# Designing an antibody against the chaperone NapD

NapD is a small bacterial chaperone that assists the maturation of periplasmic nitrate reductase. The site addressed here lies mostly on its beta strands, where hydrophobic side chains are bordered by acidic ones.

Target sequence: MPIFSYLAIPEKNAVDEMCAELEATPHCEVITADKKEVVILVTDTPDNDTEEKLQQQLKNIKSLQSLSMTFGHADEELTREAQG

Starting antibody Fv: VH: EVQLQESGPSLVKPSQTLSLTCSVTGDSSKKNYWSWIRKFPGNKLEYMGYISKKGITFYHPSLKSRISITRDTSKNQYYLQLNSVTTEDTATYYCARDLLEYWGQGTSVTVSS VL: DIVLTQSPATLSVTPGDSVSLSCRASQSIEELLHWYQQKSHESPRLLIKYGSDLASGIPSRFSGSGSGTDFTLSINSVETEDFGMYFCQQLFNLLFTFGGGTKLEIK

Modelled complex:
């Protein structure tokens, strides 16, 4: 099961909107500081196909400026399938 | 104000399961994340893992085969199980909230025959 | 794993001295570093967030600086309550790691 973490950077003045959209997205969860100075996105998907679809869905979040992956853990079989 | 307190046995025999409880007072937010950290003799700290408000867990890869973090939200309690302990698991165990801004006082656990 | 190396291991000072403690990361962690104080029989206390942000309730004599791989915790005019252990912790990725600590002790 792929588990990844990202630093999530909001668009200007959009941190609350970004966090709300990320929390509403299936397989996504956010870890934030009290004032949301730092927002960490964690994704936990059942397989590589779902992870790829999630990546496309995340690109469509307008309040999200960027995601920078900082941690990844997946089964080797699922990791190799992500290349296909 | 959020307060965390760890509880459990102070002495565990090798090969047994270590079970600890983190009791939280002053907060029942649905958006909190609860972590376990341990400090070995010699002051080395190791992050063990967390459980999220949605029940999603993350475990340190070296512990993944023998660790379990669970919760009972009705009691505002969070649990650590560590199976098949050895003397190398002797440490002070802490629970912490969110990005580790709030820590419990810690509970000292010795693994010895 | 991201390794954090703290130096010195022990720092002996007289109250009123100003000191600096070092934390170096094995790779860039941007500004994503916390500093903690831990006294005997107490929980870790967050001092500095995200490299330089003073945590709530922490005296202004504490400050943090640095980014990337090199970080410094500074204490201007050490007070007697400041003696104890100091740890850095990276929050750049989900597998949080800690430095080995610096013991600040009275000379």
């Amino acid at each position: 099961m792929p588990i990844f973490s990202y630093l999530a950077i909001p668009e200007k003045n959009a941190v609350d909107e970004m966090c709300a959209e990320l929390e509403a997205t299936p397989h996504c969860e956010v870890i934030t500081a009290d004032k949301k100075e730092v927002v960490i996105l964690v994704t936990d998907t059942p397989d590589n196909d779902t992870e790829e679809k999630l990546q496309q869905q995340l690109k469509n979040i307008k309040s999200l400026q960027s995601l920078s992956m900082t941690f990844g853990h997946a089964d080797e079989e699922l990791t190799r399938e992500a290349q296909g | 104000e959020v307060q965390l307190q760890e509880s459990g046995p102070s002495l565990v025999k090798p090969s047994q399961t270590l079970s600890l409880t983190c009791s939280v007072t002053g907060d029942s937010s649905k958006k909190n994340y609860w972590s376990w950290i341990r400090k070995f003799p010699g002051n080395k700290l190791e992050y063990m893992g967390y459980i999220s408000k949605k029940g999603i867990t993350f475990y340190h890869p070296s512990l993944k085969s023998r660790i379990s973090i669970t919760r009972d939200t009705s009691k505002n309690q969070y649990y650590l199980q560590l199976n098949s302990v050895t003397t190398e698991d002797t440490a002070t165990y802490y629970c912490a909230r969110d990005l580790l801004e709030y820590w419990g006082q810690g509970t000292s656990v010795t693994v010895s025959s | 794993d991201i390794v954090l190396t703290q130096s010195p291991a022990t720092l002996s000072v007289t109250p009123g001295d100003s000191v600096s403690l070092s934390c170096r990361a094995s790779q860039s962690i941007e500004e994503l570093l916390h500093w903690y104080q831990q006294k005997s029989h107490e929980s870790p206390r967050l001092l500095i967030k995200y490299g330089s942000d003073l945590a709530s309730g922490i005296p202004s004599r504490f400050s943090g600086s640095g980014s990337g791989t090199d970080f410094t915790l500074s204490i201007n005019s050490v007070e007697t309550e400041d003696f104890g252990m100091y740890f850095c912790q990276q929050l750049f990725n989900l597998l949080f790691t800690f430095g080995g600590g610096t013991k600040l002790e009275i000379k």

Numbering is sequential along each chain. All structures are computer models, and all binding effects are predicted from them rather than measured. Each variant is built on the best design so far and compared with it; mutations carry forward only where stated.

## 1. Light-chain Asn93

Problem: What happens on changing light-chain asparagine 93 to tyrosine in CDR-L3?

Solution: The variant ranks far lower. Asn93 hydrogen-bonds to the backbone of NapD Thr70 and rests against Thr70 and Phe71. Tyrosine yields no reliable model of the complex, perhaps because its ring is too bulky here.

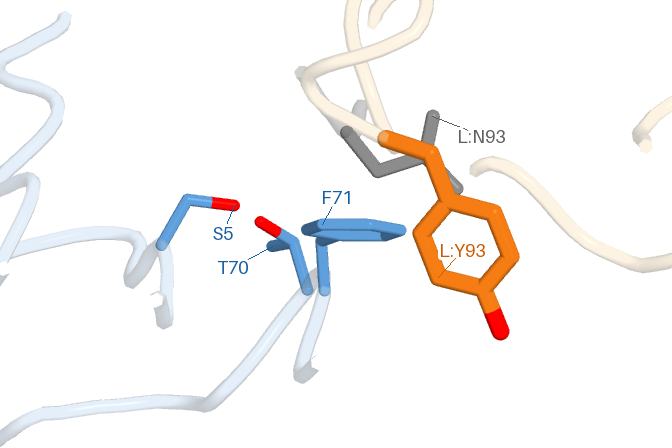
Light-chain asparagine 93 (gray) to tyrosine (orange), with NapD Ser5, Thr70 and Phe71 (blue). Each close-up shows one of several predicted models, with close polar atoms joined by dashes; a bond that most other predictions lack is treated as absent in the text.

## 2. Heavy-chain Tyr50 and Ser52

Problem: How does CDR-H2 respond to heavy-chain tyrosine 50 to leucine plus serine 52 to arginine?

Solution: The pair is predicted to be strongly deleterious. Tyr50 touches NapD Ile31 and Ser52 hydrogen-bonds to Glu29, but the variant cannot be placed confidently. Arginine may lack room despite its complementary charge, though either mutation could be responsible.

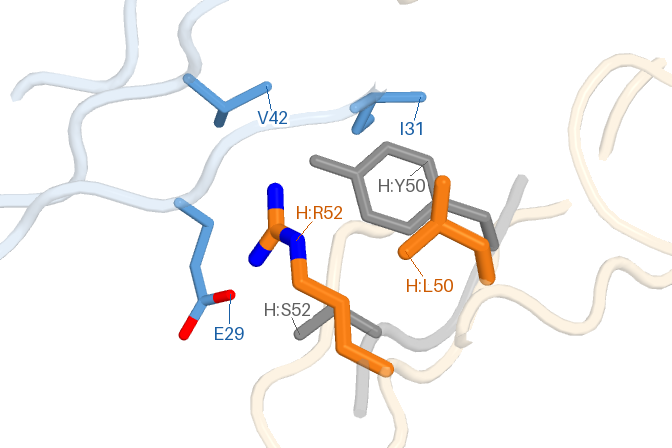
Heavy-chain serine 52 to arginine and tyrosine 50 to leucine, with NapD Glu29, Ile31 and Val42.

## 3. Heavy-chain Lys54

Problem: What does a charge reversal in CDR-H2, heavy-chain lysine 54 to aspartate, do?

Solution: It is predicted to be very harmful. Lys54 forms a salt bridge with NapD Glu23 and hydrogen bonds with Glu23, Cys28 and Glu29. No dependable arrangement emerges with aspartate, which these glutamates probably repel.

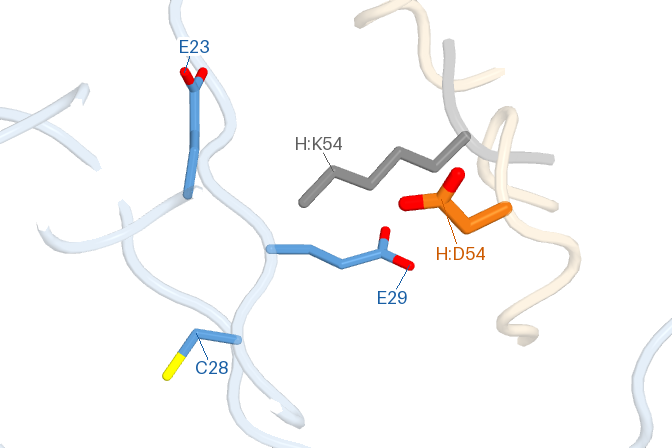
Heavy-chain lysine 54 to aspartate, with NapD Glu23, Cys28 and Glu29.

## 4. Heavy-chain Lys53 and light-chain Leu95

Problem: What about heavy-chain lysine 53 to arginine with light-chain leucine 95 to glutamine?

Solution: This variant ranks much lower. Lys53 pairs with NapD Glu23 and Leu95 leans on Phe71, while the new contacts are too uncertain to read. Arginine keeps the charge but changes shape, and glutamine makes a hydrophobic contact polar; either could matter.

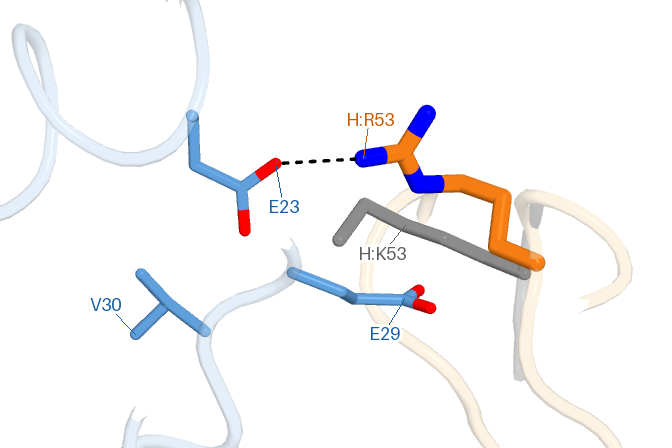
Heavy-chain lysine 53 to arginine, with NapD Glu23, Glu29 and Val30.

## 5. Light-chain Asn93

Problem: How does a longer amide fare, with light-chain asparagine 93 to glutamine?

Solution: The mutation is predicted to be deleterious. Glutamine still touches NapD Thr70 but loses the backbone hydrogen bond and the Phe71 contact. Neighboring light-chain Leu94 also parts from NapD Val42 and Phe71, suggesting that the extra length disturbs the loop's fit.

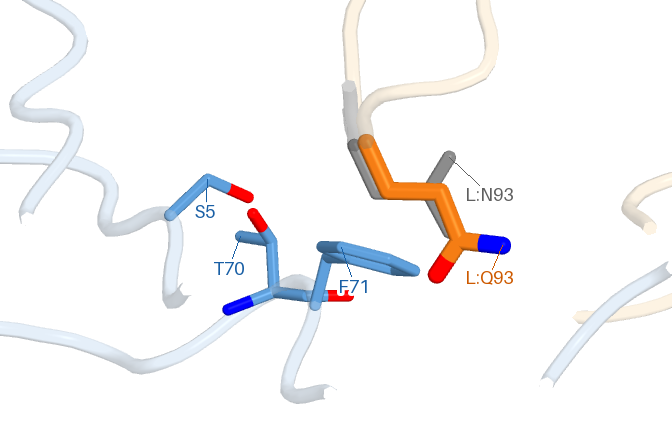
Light-chain asparagine 93 to glutamine, with NapD Ser5, Thr70 and Phe71.

## 6. Light-chain Leu32

Problem: What follows from light-chain leucine 32 to phenylalanine in CDR-L1?

Solution: The design ranks far lower. Leu32 nestles against NapD Leu7 and Val38, whereas phenylalanine leaves the complex without a trustworthy model. Although hydrophobic, its rigid ring may not fit this patch.

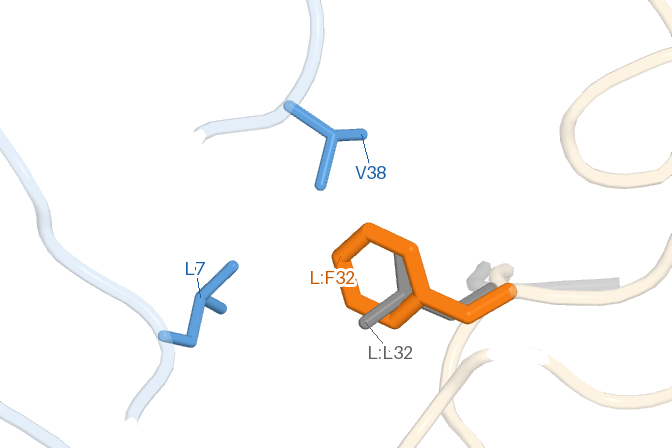
Light-chain leucine 32 to phenylalanine, with NapD Leu7 and Val38.

## 7. Light-chain Tyr50 and Phe92

Problem: What comes of light-chain tyrosine 50 to phenylalanine together with phenylalanine 92 to tyrosine?

Solution: The pair is predicted to be beneficial, and both carry forward. In CDR-L2, Phe50 keeps the contacts with NapD Glu37 and Val38 and adds Ala33, which may suit a less polar ring. Tyr92 retains its backbone hydrogen bond to NapD Thr70 but loses Leu7 in this model. Neither mutation can be credited alone.

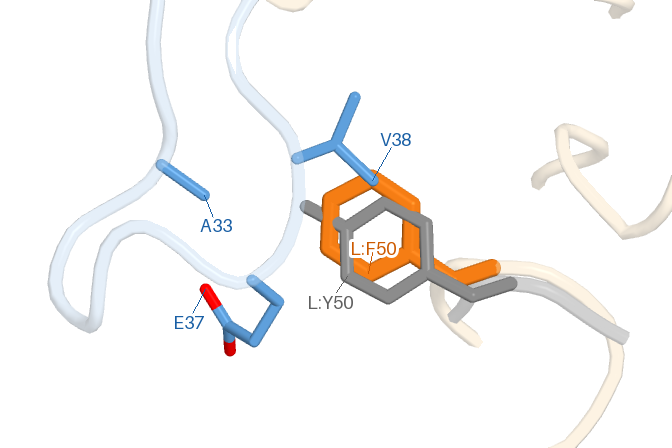
Light-chain tyrosine 50 to phenylalanine, with NapD Ala33, Glu37 and Val38.

## 8. Light-chain Lys49

Problem: How does a framework mutation, light-chain lysine 49 to asparagine, compare?

Solution: It ranks lower. Lys49 makes a salt bridge with NapD Glu37, while the shorter, uncharged asparagine finds no lasting partner. A positive charge appears useful beside this acidic loop.

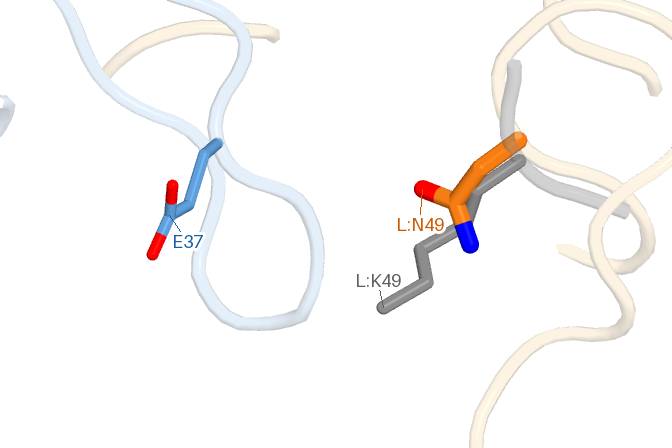
Light-chain lysine 49 to asparagine, with NapD Glu37.

## 9. Heavy-chain Leu99 and light-chain Asn93

Problem: What is the effect of heavy-chain leucine 99 to isoleucine plus light-chain asparagine 93 to glutamate?

Solution: Together they are predicted to be highly deleterious. Leu99 in CDR-H3 lies against NapD Ile31 and Thr32, and Asn93 against Thr70 and Phe71. With no convincing model of the variant, isoleucine's earlier branching and glutamate's length and charge all remain possible causes.

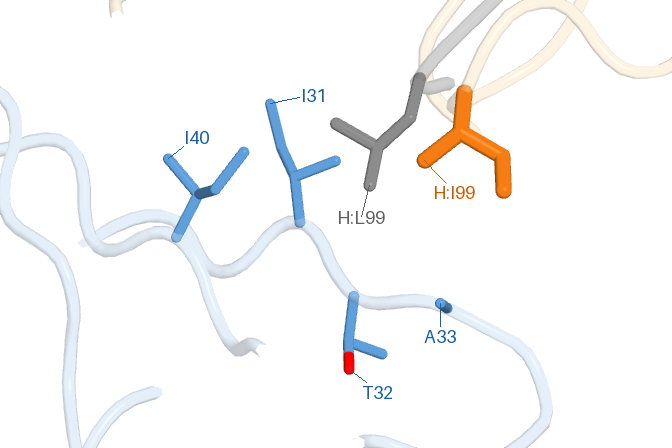
Heavy-chain leucine 99 to isoleucine, with NapD Ile31, Thr32, Ala33 and Ile40.

## 10. Heavy-chain Tyr33

Problem: What happens when heavy-chain tyrosine 33 to phenylalanine removes a hydroxyl from CDR-H1?

Solution: The variant ranks higher and becomes the best design so far. The hydrogen bond from Tyr33 to NapD Glu29 disappears, but the ring still covers Glu29, Val30 and Ile31. Heavy-chain Lys53 gains hydrogen bonds to NapD Glu29 and Val30, while heavy-chain Lys54 loses its salt bridge. The ring seems to matter more than the hydroxyl.

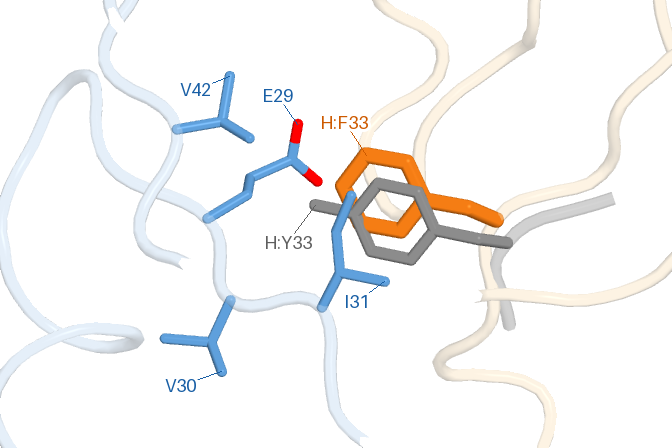
Heavy-chain tyrosine 33 to phenylalanine, with NapD Glu29, Val30, Ile31 and Val42.

## 11. Light-chain Phe50

Problem: How does light-chain phenylalanine 50 to alanine fare?

Solution: This mutation is predicted to be harmful. The ring spans NapD Ala33, Glu37 and Val38, whereas alanine only grazes Val38. The antibody shifts and heavy-chain Lys53 loses its polar contacts, so the ring may help seat the whole Fv.

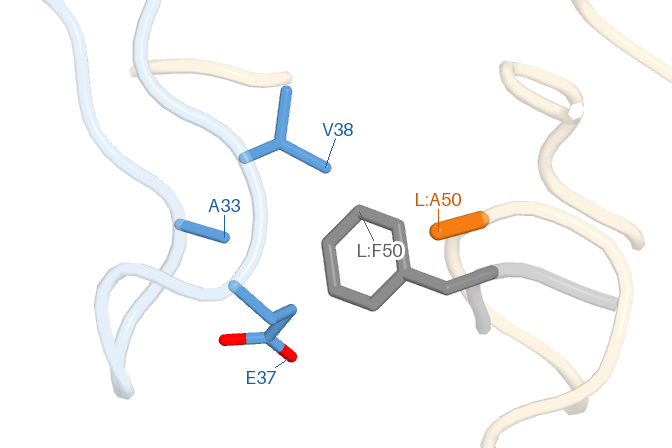
Light-chain phenylalanine 50 to alanine, with NapD Ala33, Glu37 and Val38.

## 12. Heavy-chain Arg97 and Tyr102

Problem: What do heavy-chain arginine 97 to asparagine and tyrosine 102 to asparagine do in CDR-H3?

Solution: The combination ranks lower. Arg97 forms a salt bridge with NapD Asp34, and Tyr102 hydrogen-bonds to it. Neither asparagine holds a contact, probably for lack of reach, and a new bridge from heavy-chain Lys31 to Asp34 does not appear to compensate.

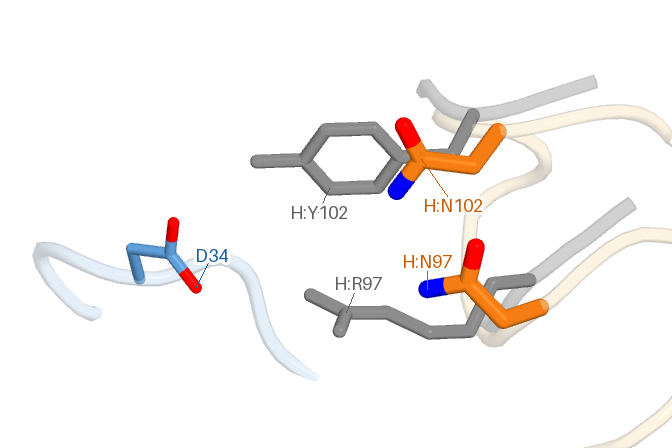
Heavy-chain arginine 97 to asparagine and tyrosine 102 to asparagine, with NapD Asp34.

## 13. Heavy-chain Lys31 and light-chain Asn93

Problem: What about heavy-chain lysine 31 to serine alongside light-chain asparagine 93 to serine?

Solution: The pair is predicted to be deleterious. Position 31 has no stable contact before or after, while Ser93 merely brushes NapD Thr70 and Phe71, where asparagine sits closely. Serine may be too small there, though removing the lysine's charge could also contribute.

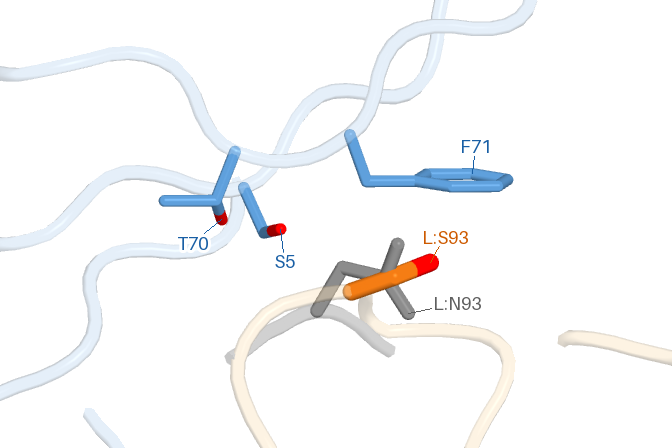
Light-chain asparagine 93 to serine, with NapD Ser5, Thr70 and Phe71.

## 14. Heavy-chain Ser29 and Ile56

Problem: How does the design respond to heavy-chain serine 29 to isoleucine and isoleucine 56 to lysine?

Solution: The combination is predicted to be helpful, and both mutations are kept. Position 29 in CDR-H1 has no persistent target contact either way. In CDR-H2, Lys56 skims NapD Glu29 and Asp44, as isoleucine does, and also Met1. Elsewhere, heavy-chain Phe33 reaches NapD Val42 and heavy-chain Asp98 reaches Ile31. Charge attraction may contribute, but the mutated residues' contacts do not clearly explain the gain.

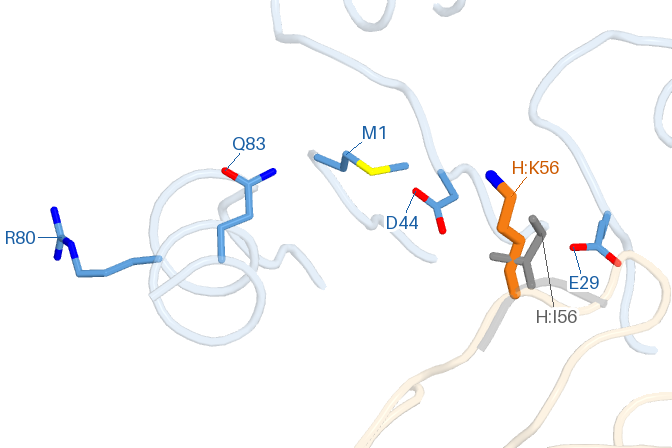
Heavy-chain isoleucine 56 to lysine, with NapD Met1, Glu29, Asp44, Arg80 and Gln83.

## 15. Heavy-chain Asp98 and light-chain Phe50

Problem: What results from heavy-chain aspartate 98 to tryptophan with light-chain phenylalanine 50 to leucine?

Solution: The variant ranks lower. Trp98 keeps the contact with NapD Ile31 and adds Ile40, but Leu50 trades Ala33, Glu37 and Val38 for Asp34. Heavy-chain Arg97 and light-chain Lys49 also lose their salt bridges. These losses plausibly outweigh the added hydrophobic contact.

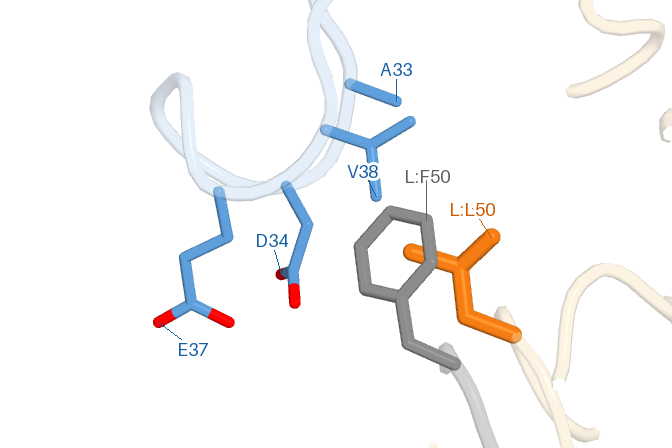
Light-chain phenylalanine 50 to leucine, with NapD Ala33, Asp34, Glu37 and Val38.

## 16. Heavy-chain Tyr102 and light-chain Leu32

Problem: How do heavy-chain tyrosine 102 to phenylalanine and light-chain leucine 32 to methionine fare together?

Solution: They are predicted to be roughly neutral and are not kept. Flexible Met32 preserves leucine's contacts with NapD Leu7 and Val38. NapD Asp34 loses its bonds to heavy-chain Tyr102 and Arg97, but light-chain Lys49 switches to it from Glu37, and acidic heavy-chain Glu101 is no longer close. These changes may cancel out.

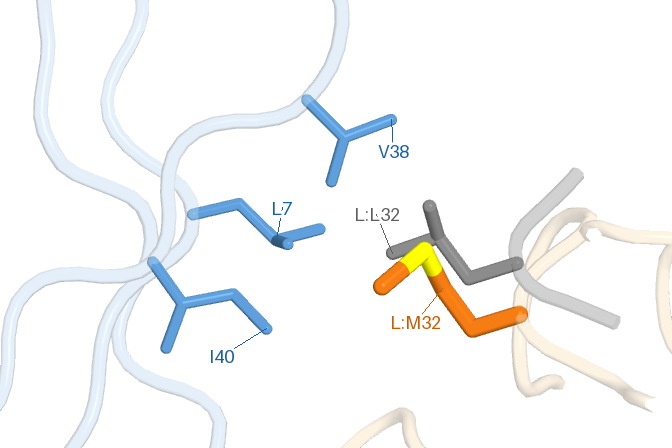
Light-chain leucine 32 to methionine, with NapD Leu7, Val38 and Ile40.

## The resulting design

Variant 14 is the overall best, ranking far higher than the start with a confidently modelled interface. It carries heavy-chain serine 29 to isoleucine, tyrosine 33 to phenylalanine and isoleucine 56 to lysine, plus light-chain tyrosine 50 to phenylalanine and phenylalanine 92 to tyrosine.

Final sequence: VH: EVQLQESGPSLVKPSQTLSLTCSVTGDSIKKNFWSWIRKFPGNKLEYMGYISKKGKTFYHPSLKSRISITRDTSKNQYYLQLNSVTTEDTATYYCARDLLEYWGQGTSVTVSS VL: DIVLTQSPATLSVTPGDSVSLSCRASQSIEELLHWYQQKSHESPRLLIKFGSDLASGIPSRFSGSGSGTDFTLSINSVETEDFGMYFCQQLYNLLFTFGGGTKLEIK

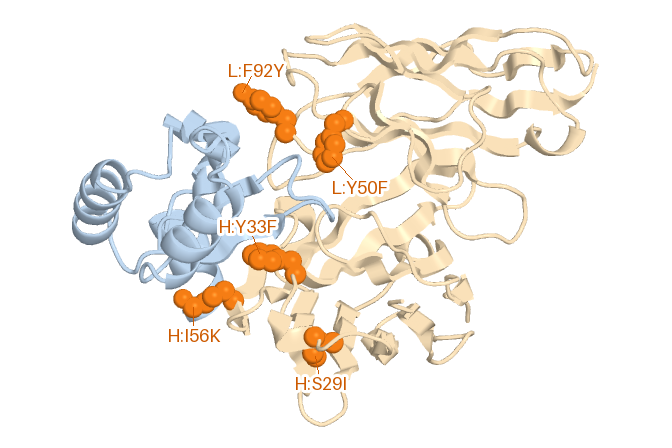
The final complex, with NapD pale blue, the antibody pale orange and side chains that differ from the start as orange spheres.

## What NapD wants from a binder

The predictions favor closely fitted hydrophobic side chains: phenylalanine at heavy-chain 33 over NapD Ile31, phenylalanine at light-chain 50 against NapD Ala33 and Val38, and leucine or perhaps methionine at light-chain 32. Heavy-chain Leu99 adds contact with NapD Ile31, while heavy-chain Phe58 and light-chain Leu94 meet NapD Phe71. Beside NapD Thr70, the favored design has an aromatic ring at light-chain 92 and asparagine at 93.

Around this core, they favor positive charges and hydrogen-bond donors. Heavy-chain Ser52, Lys53 and Lys54 face NapD Glu23 and Glu29, and heavy-chain Arg97 and light-chain Lys49 face NapD Asp34 and Glu37.

They disfavor an acid at heavy-chain 54 and, in the light chain, losing the charge at 49, removing the ring at 50, adding a ring at 32 or enlarging Asn93.